# Editing a minibinder against a PadR family regulator

The target was a bacterial transcriptional regulator of the PadR family.

Target sequence: MFMPYMKSHRATLDRELKKGSAELLVLSLLEGRPRHGYEISQMIELRSEGAVRFNVASFYPLLYRLEKRGWIVGRWVEKAGQRRRRYYRLTAQGKQTLKEQQSTWLQFVAAMQRITGLRHA

Starting binder sequence: SREARRVRRYARKARAIARRLESGTLGSDRERDPALFKLYILRRFLKRRLGPDHPLVRRLTRVLR

In silico complex, binder last:
């Protein structure tokens, strides 16, 4: 899935593929420790070398959905000299979902490699 | 120029959000968090165009701290 299409593309199937990819990215970054929303989005942009970027209009609804599904949970944290921010962490269900999404993604990549002949993406 | 107009537009938006955060006008954590997120994005754009020492960029840094 080519991530720059997320902002301008509204097709139902394409939208679901973009959602699945974005969900995997967020859950993966929360596996190690809690993070606030901007930190997550910044890490995605940095590690993708700019290929994946979110604004508040696209990223905040994603976090809300993950929280409503019970895959992540947010907690308001106030650190000395800093404003309160919502930090997210994985729930037990979120960890299980992450493993399932990783497996599905790996199977998808393997299938694409077999079909296209590409080996070093 | 188009770039200068874009910088001015983003600066106006950033100042408006900063004023709300500084004044406590955003009354709930659920209102403040998206505002902080948006302000991070705006500050990043403005810092690149105006530099880290520009008064607005320094103000936004304090607000986001």
């Amino acid at each position: 899935m080519f991530m720059p299409y997320m902002k301008s593309h509204r097709a139902t199937l394409d939208r679901e593929l973009k959602k699945g990819s974005a969900e995997l990215l967020v859950l993966s970054l929360l596996e190690g420790r809690p993070r606030h929303g901007y930190e997550i989005s910044q890490m995605i942009e940095l590690r993708s070398e700019g290929a994946v970027r979110f604004n508040v209009a696209s990223f905040y609804p994603l976090l809300y959905r993950l929280e409503k599904r019970g895959w992540i949970v947010g907690r308001w944290v106030e650190k000395a000299g800093q404003r309160r921010r919502r930090y997210y962490r994985l729930t037990a269900q979120g960890k299980q979902t992450l493993k399932e999404q990783q497996s599905t993604w790996l199977q998808f990549v393997a299938a694409m490699q077999r079909i296209t002949g590409l080996r070093h993406a | 120029s188009r770039e200068a107009r874009r910088v001015r537009r983003y600066a106006r938006k950033a100042r408006a959000i900063a004023r709300r955060l500084e004044s406590g006008t955003l009354g709930s954590d659920r209102e403040r968090d998206p505002a902080l997120f948006k302000l991070y994005i705006l500050r990043r754009f403005l810092k690149r165009r105006l530099g880290p020492d520009h008064p607005l960029v320094r103000r936004l840094t304090r607000v986001l701290r």

Every structure here was generated by a model, and every effect on binding was predicted from those structures rather than measured.

The first candidate carried Arg30→Leu, in the binder's second helix. All told, it was predicted to bind more weakly than the start. Arg30 had sat near the target's Arg86, so removing its positive charge might have relieved a repulsion, yet the leucine variant could not be placed reliably on the target. The contacts did not explain the loss, and the start remained the running best.

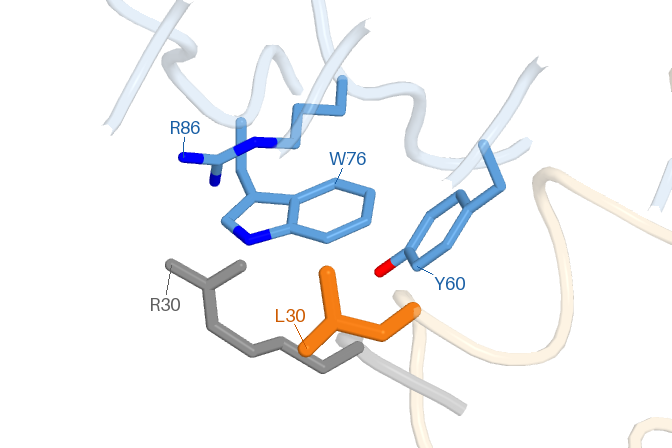
Arg30→Leu near the target's Tyr60, Trp76 and Arg86, with the old side chain in gray, the new one in orange and target residues in blue. In every panel, a dashed line is a polar contact in that particular model; only those that persist from model to model count as bonds in the text.

Tyr40→Glu, in the same helix, probably left the binder holding the target more tightly, according to the prediction. Tyrosine had rested against the target's Tyr38 and hydrogen-bonded to its Arg85. Glutamate kept the packing and formed a salt bridge with Arg85, suggesting that a negative charge suited this arginine better than a neutral hydroxyl did. This candidate became the running best.

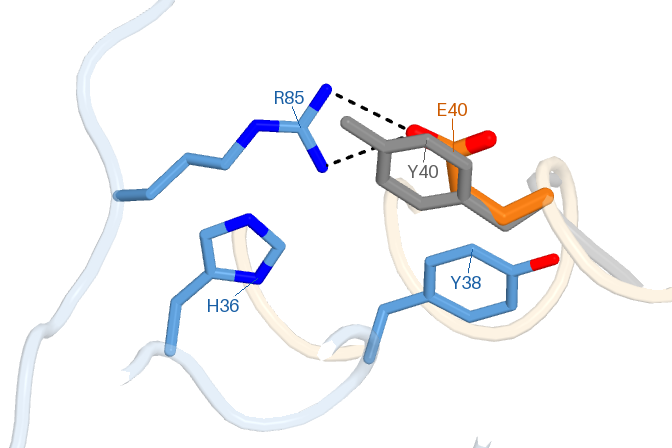
Tyr40→Glu beside the target's His36, Tyr38 and Arg85.

The computed verdict on Phe37→Tyr was strongly unfavorable. The binder's Phe37 had nestled among the target's Gly37, Tyr38, Ser41, Asn55, Val56, Phe59 and Tyr60, and with tyrosine no convincing complex emerged. The added hydroxyl may have lacked room, or a hydrogen-bond partner, in such close surroundings. Phenylalanine stayed.

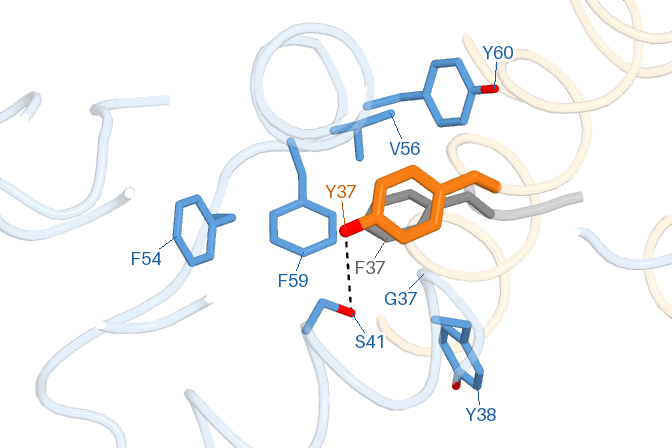
Phe37→Tyr among target residues including Tyr38, Ser41, Val56, Phe59 and Tyr60.

Next, Leu21→Arg was examined, in the binder's first helix. Predicted binding was greatly diminished by it. Leucine had only grazed the target's Arg83, and the variant had no dependable bound position. Bringing another positive charge toward Arg83 was a plausible cause, and the edit was dropped.

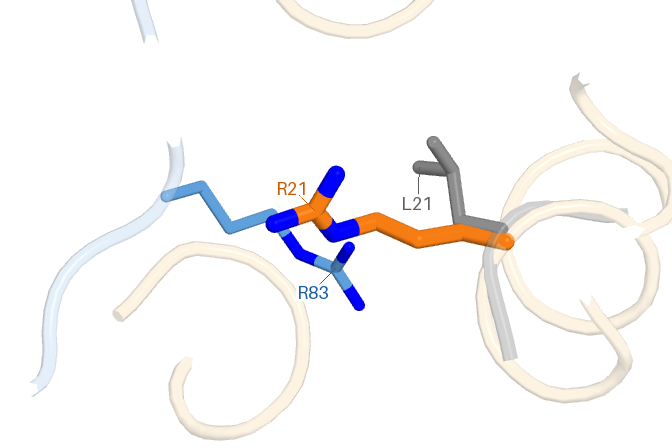
Leu21→Arg near the target's Arg83, with the variant laid onto the earlier design's pose.

The Asp29→Met variant was modelled as engaging the target far less strongly than the running best did. Asp29, in the binder's second helix, had lain against the target's Trp76 and Arg84, forming a salt bridge with the latter. Methionine could not supply that charge pairing, which may be why its complex was uncertain. Aspartate was retained.

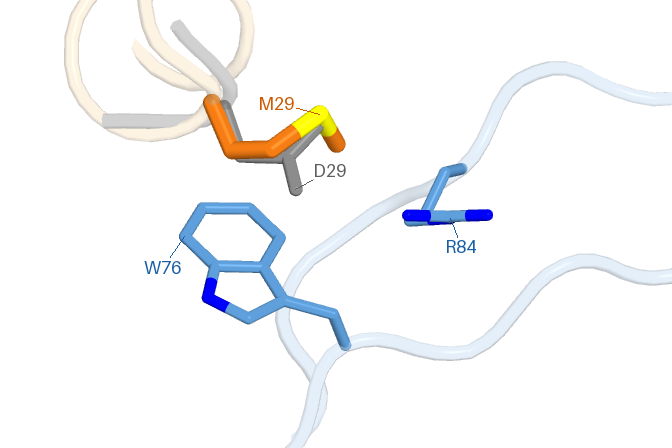
Asp29→Met beside the target's Trp76 and Arg84.

For Arg44→Glu, predicted binding was much lower. Farther along the second helix, the binder's Arg44 had made a salt bridge with the target's Glu45. Reversing the charge presumably turned attraction into repulsion, though there was no trustworthy structure to inspect. Arginine stayed.

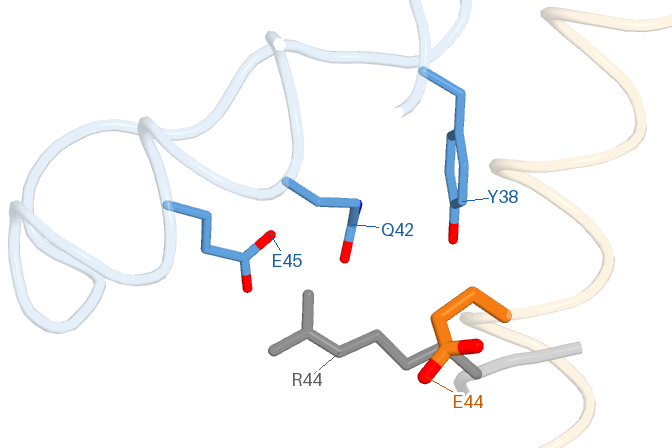
Arg44→Glu with the target's Tyr38, Gln42 and Glu45.

All told, the candidate combining Arg32→Glu and Val63→Ala was predicted to bind more strongly, and it became the running best. In the binder's second helix, Arg32 had made no lasting contact, whereas Glu32 lay against the target's Trp76 and formed a salt bridge with its Arg84. Position 63, in the third helix, kept its backbone hydrogen bond to the target's Arg83. Other contacts shifted too: the binder's Asp29 gained a hydrogen bond to Trp76, its Arg30 reached the target's Tyr64, and its Asp33 lost a hydrogen bond to the backbone of the target's Arg86. The new salt bridge offered an appealing explanation, but neither edit was tried alone.

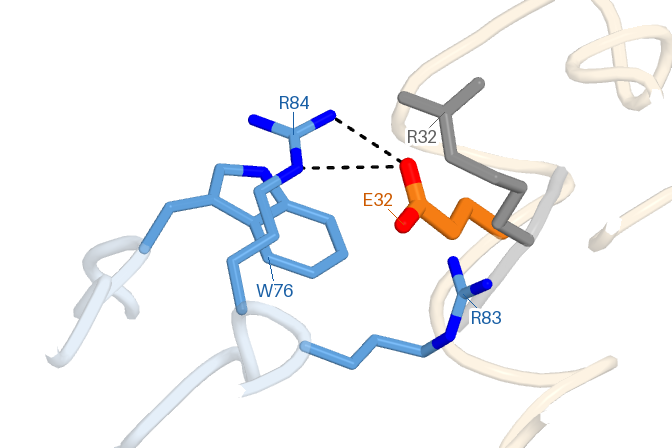
Arg32→Glu beside the target's Trp76, Arg83 and Arg84.

Arg30→Phe probably loosened the binder's hold, going by the prediction. Both side chains packed against the target's Tyr64, and the binder's Arg65 even gained a hydrogen bond to the backbone of the target's Gly81. The contacts again gave no clear reason why a hydrophobic residue fared worse here, and Arg30 was kept.

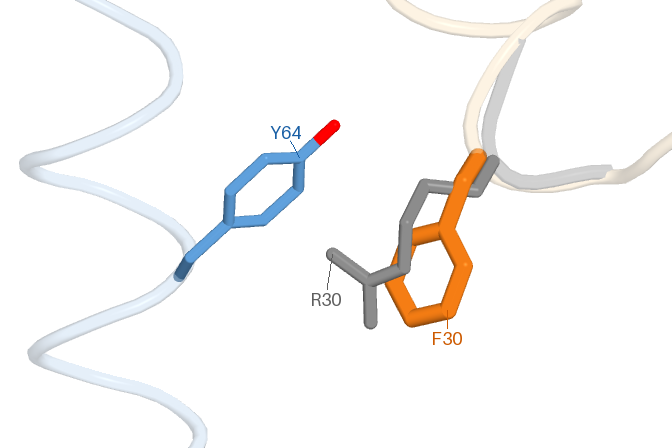
Arg30→Phe next to the target's Tyr64.

For the edit Glu32→Ala, the computed effect was highly unfavorable. Alanine removed the side chain that had touched the target's Trp76 and paired with its Arg84, and the binder's placement became uncertain. This supported a role for Glu32, which stayed, without settling whether Val63→Ala had also helped.

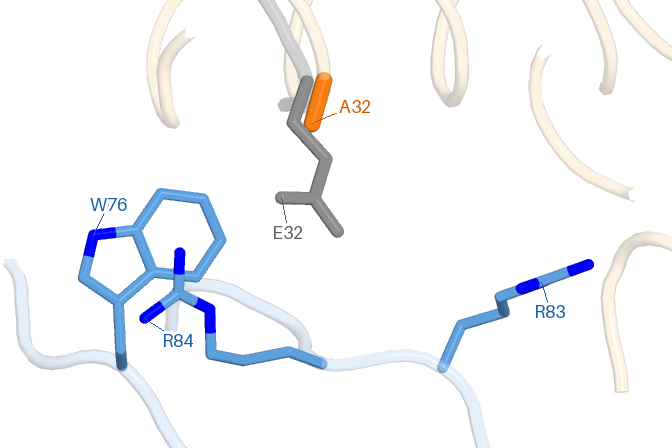
Glu32→Ala with the target's Trp76, Arg83 and Arg84.

Asp29→Val was examined next, and predicted binding was sharply diminished. In the running best, aspartate both packed against and hydrogen-bonded to the target's Trp76 while forming a salt bridge with its Arg84. The valine variant gave no reliable complex, plausibly because a branched hydrocarbon could replace neither polar interaction. It was set aside.

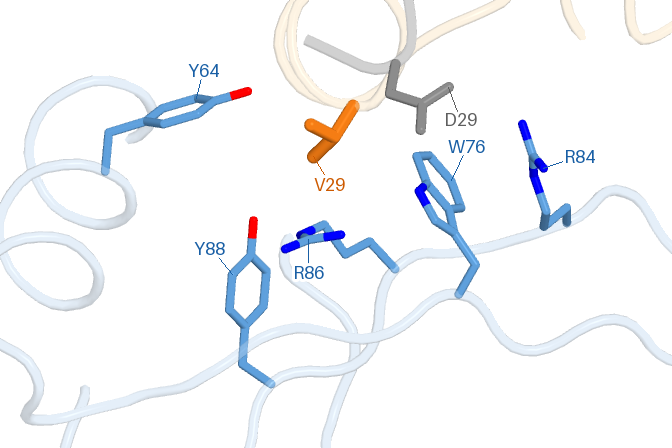
Asp29→Val amid the target's Tyr64, Trp76, Arg84, Arg86 and Tyr88.

The candidate with Asp29→Met and Glu40→Leu was predicted to engage the target far less strongly than the running best did. Methionine still lay against the target's Trp76 and Arg84, and leucine against its Tyr38, but both positions lost their salt bridges. The binder's Glu32 picked up one with the target's Arg83, while several other contacts disappeared. Packing alone seemed a poor substitute for charge pairing, although the loss could not be divided between the edits. Neither was kept.

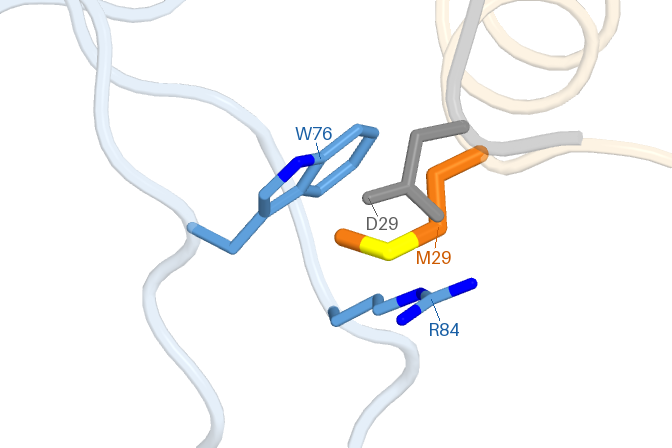
Asp29→Met, from the paired edits, near the target's Trp76 and Arg84.

For Asp33→Pro, computed binding was far lower. Proline preserved the packing against the target's Tyr60, Trp76 and Arg86, but gave up aspartate's hydrogen bonds to the target's Tyr60 and Tyr88. The binder's Asp29 also lost its hydrogen bond to Trp76. Both the missing bonds and proline's tendency to disturb a helix could have contributed, and Asp33 remained.

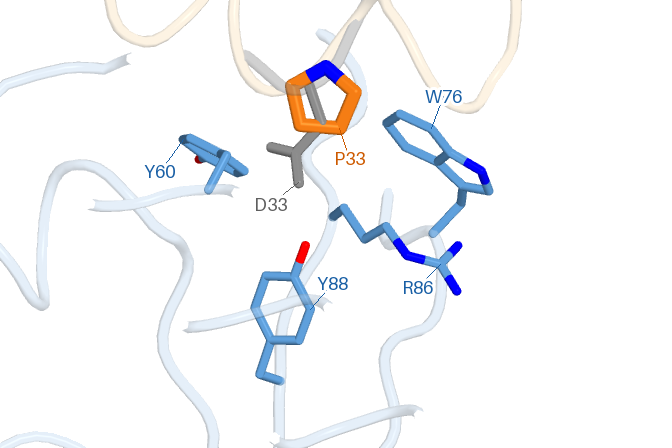
Asp33→Pro among the target's Tyr60, Trp76, Arg86 and Tyr88.

Overall, the Glu40→Arg variant was expected to bind much more weakly. Arginine still touched the target's Tyr38, but put a positive charge beside its Arg85 where a salt bridge had been. The binder's Leu64 also lost its backbone hydrogen bond to Arg85. Repulsion was the likely cause, and the edit was discarded.

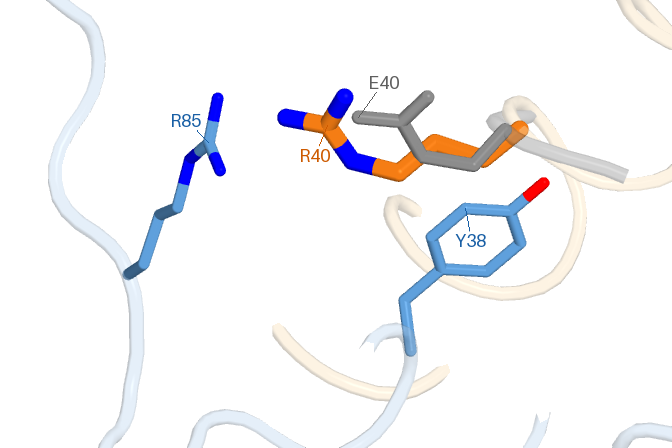
Glu40→Arg beside the target's Tyr38 and Arg85.

Leu36→Val probably left the binder holding on about as tightly, by the model's estimate. Leucine, in the second helix, had leaned on the target's Arg83, while the shorter valine only brushed that residue and the target's Arg85. The binder's Glu32 gained a salt bridge with Arg83, perhaps offsetting the lighter packing. The running best kept leucine.

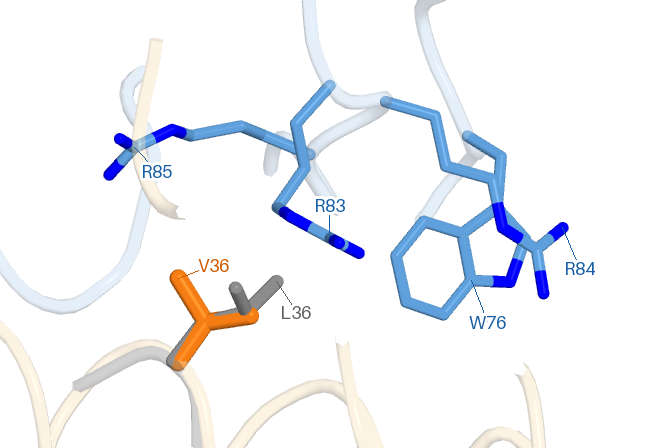
Leu36→Val near the target's Trp76, Arg83, Arg84 and Arg85.

The prediction for Glu40→Tyr was unfavorable. Restoring the starting residue preserved contact with the target's Tyr38 but exchanged the salt bridge to its Arg85 for a hydrogen bond. Glutamate stayed, and the order at this position fitted a simple electrostatic reading: negative ahead of neutral, and neutral ahead of positive.

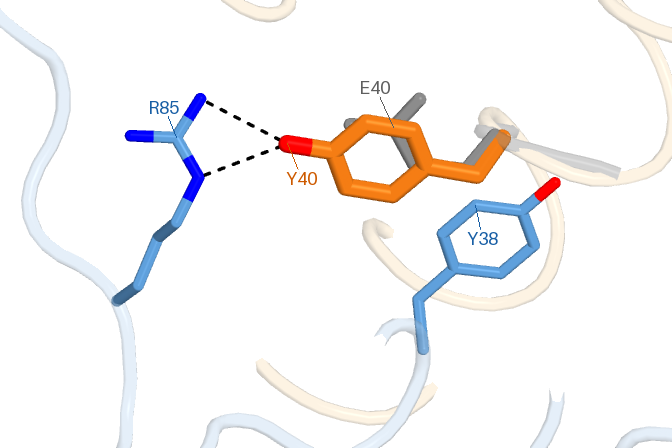
Glu40→Tyr with the target's Tyr38 and Arg85.

Asp29→Trp and Leu36→Ser were examined together. Modelled binding was greatly diminished, and no well-defined complex emerged. The pair removed the acid that had engaged the target's Trp76 and Arg84, along with the leucine against its Arg83. Earlier candidates made the loss of Asp29 a likely contributor, but serine's share was unknown. Both edits were dropped.

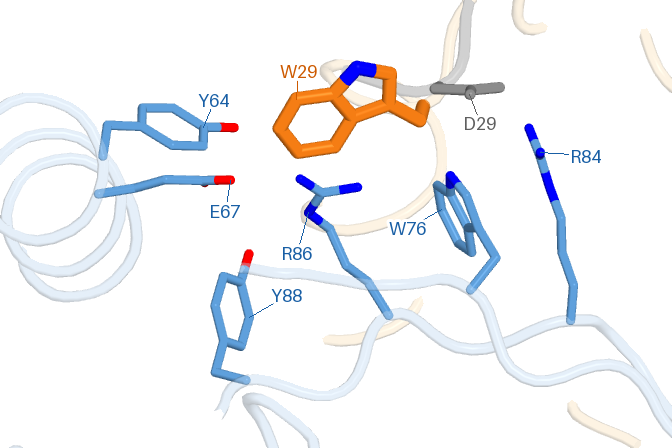
Asp29→Trp among target residues including Tyr64, Trp76, Arg84 and Arg86.

The Ile41→Glu variant was predicted to engage the target more strongly than the running best did, and took its place. Isoleucine, in the second helix, had rested on the target's Tyr38. Glutamate instead lay against the target's Asn55 and hydrogen-bonded to the backbone of its Val56, an interaction unavailable to a hydrocarbon side chain and a likely source of the gain. Elsewhere, the binder's Leu36 gained packing against the target's Trp76, while Leu21 of the binder stopped packing against the target's Arg83.

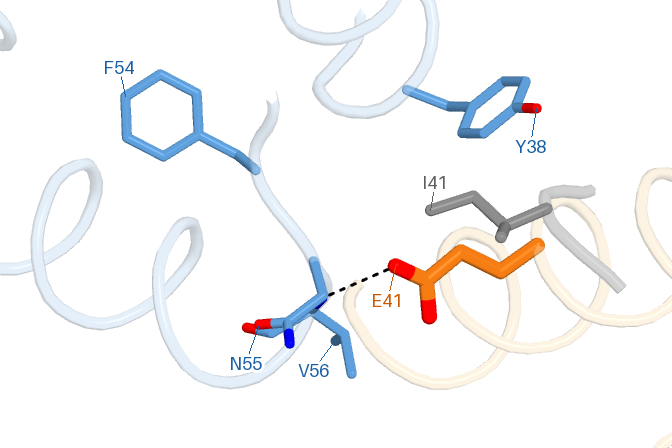
Ile41→Glu near the target's Tyr38, Phe54, Asn55 and Val56.

For Leu21→Phe with Asp29→Gly, predicted binding was lower. Phenylalanine packed against the target's Arg83, where leucine had offered a backbone hydrogen bond. Glycine made only glancing contact with the target's Trp76 and Arg84, losing aspartate's hydrogen bond and salt bridge, and the binder's Leu36 slipped off Trp76. The missing acid plausibly hurt again, though the edits were not separated. Neither was carried forward.

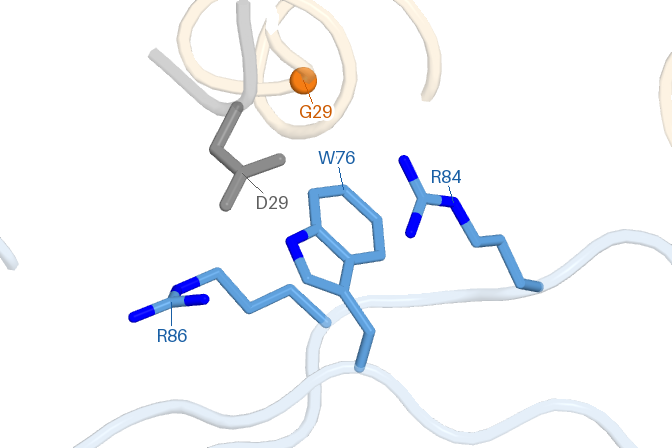
Asp29→Gly beside the target's Trp76, Arg84 and Arg86.

All told, the Asp33→Thr variant was predicted to bind far more weakly. Aspartate had hydrogen-bonded to the target's Tyr60 and Tyr88 while lying against its Trp76 and Arg86, and the threonine variant could not be positioned with any certainty. Together with the proline result, this suggested that the site needed the carboxylate, and that a small polar side chain was not enough. Aspartate stayed.

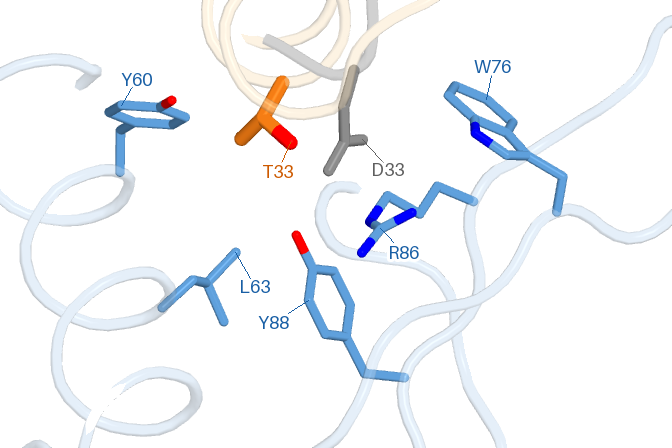
Asp33→Thr among the target's Tyr60, Leu63, Trp76, Arg86 and Tyr88.

The best design overall was the candidate that added Ile41→Glu to Tyr40→Glu, Arg32→Glu and Val63→Ala. It ranked far above the start in predicted binding, and its interface was modelled with confidence.

Final binder sequence: SREARRVRRYARKARAIARRLESGTLGSDREEDPALFKLEELRRFLKRRLGPDHPLVRRLTRALR

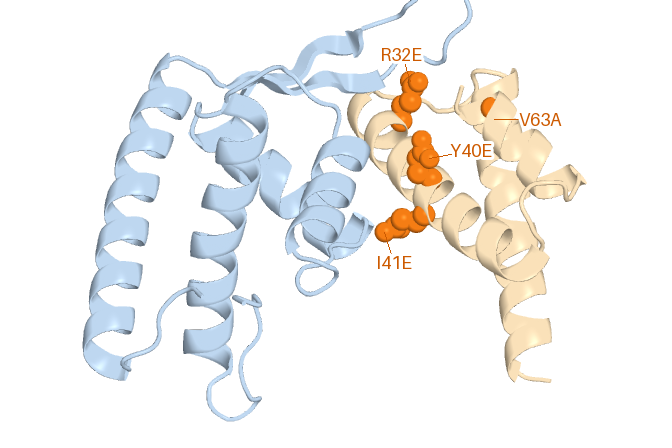
The whole final complex, with the target in pale blue, the binder in pale orange and the side chains that differ from the start as orange spheres.

Against this target, the predictions favored a binder whose second helix presented acids to specific partners. Asp29 and Glu32 met the target's Trp76 and Arg84, Asp33 bonded to its Tyr60 and Tyr88, Glu40 paired with its Arg85, and Glu41 reached the backbone of its Val56. Negative charge was not welcome everywhere, since binder position 44 did far better with arginine opposite the target's Glu45. The predictions also favored phenylalanine at binder position 37, enclosed by target residues including Tyr38, Val56 and Phe59, and arginine at binder position 30, for less obvious reasons. Position 36 accepted either leucine or valine, and the binder's last residues held the target's Arg83 and Arg85 through backbone hydrogen bonds.

The changes to avoid, by these predictions, were trading the interface acids for uncharged side chains, bringing positive charge toward the target's Arg83 or Arg85, reversing the charge facing its Glu45, and adding a hydroxyl to the binder's Phe37.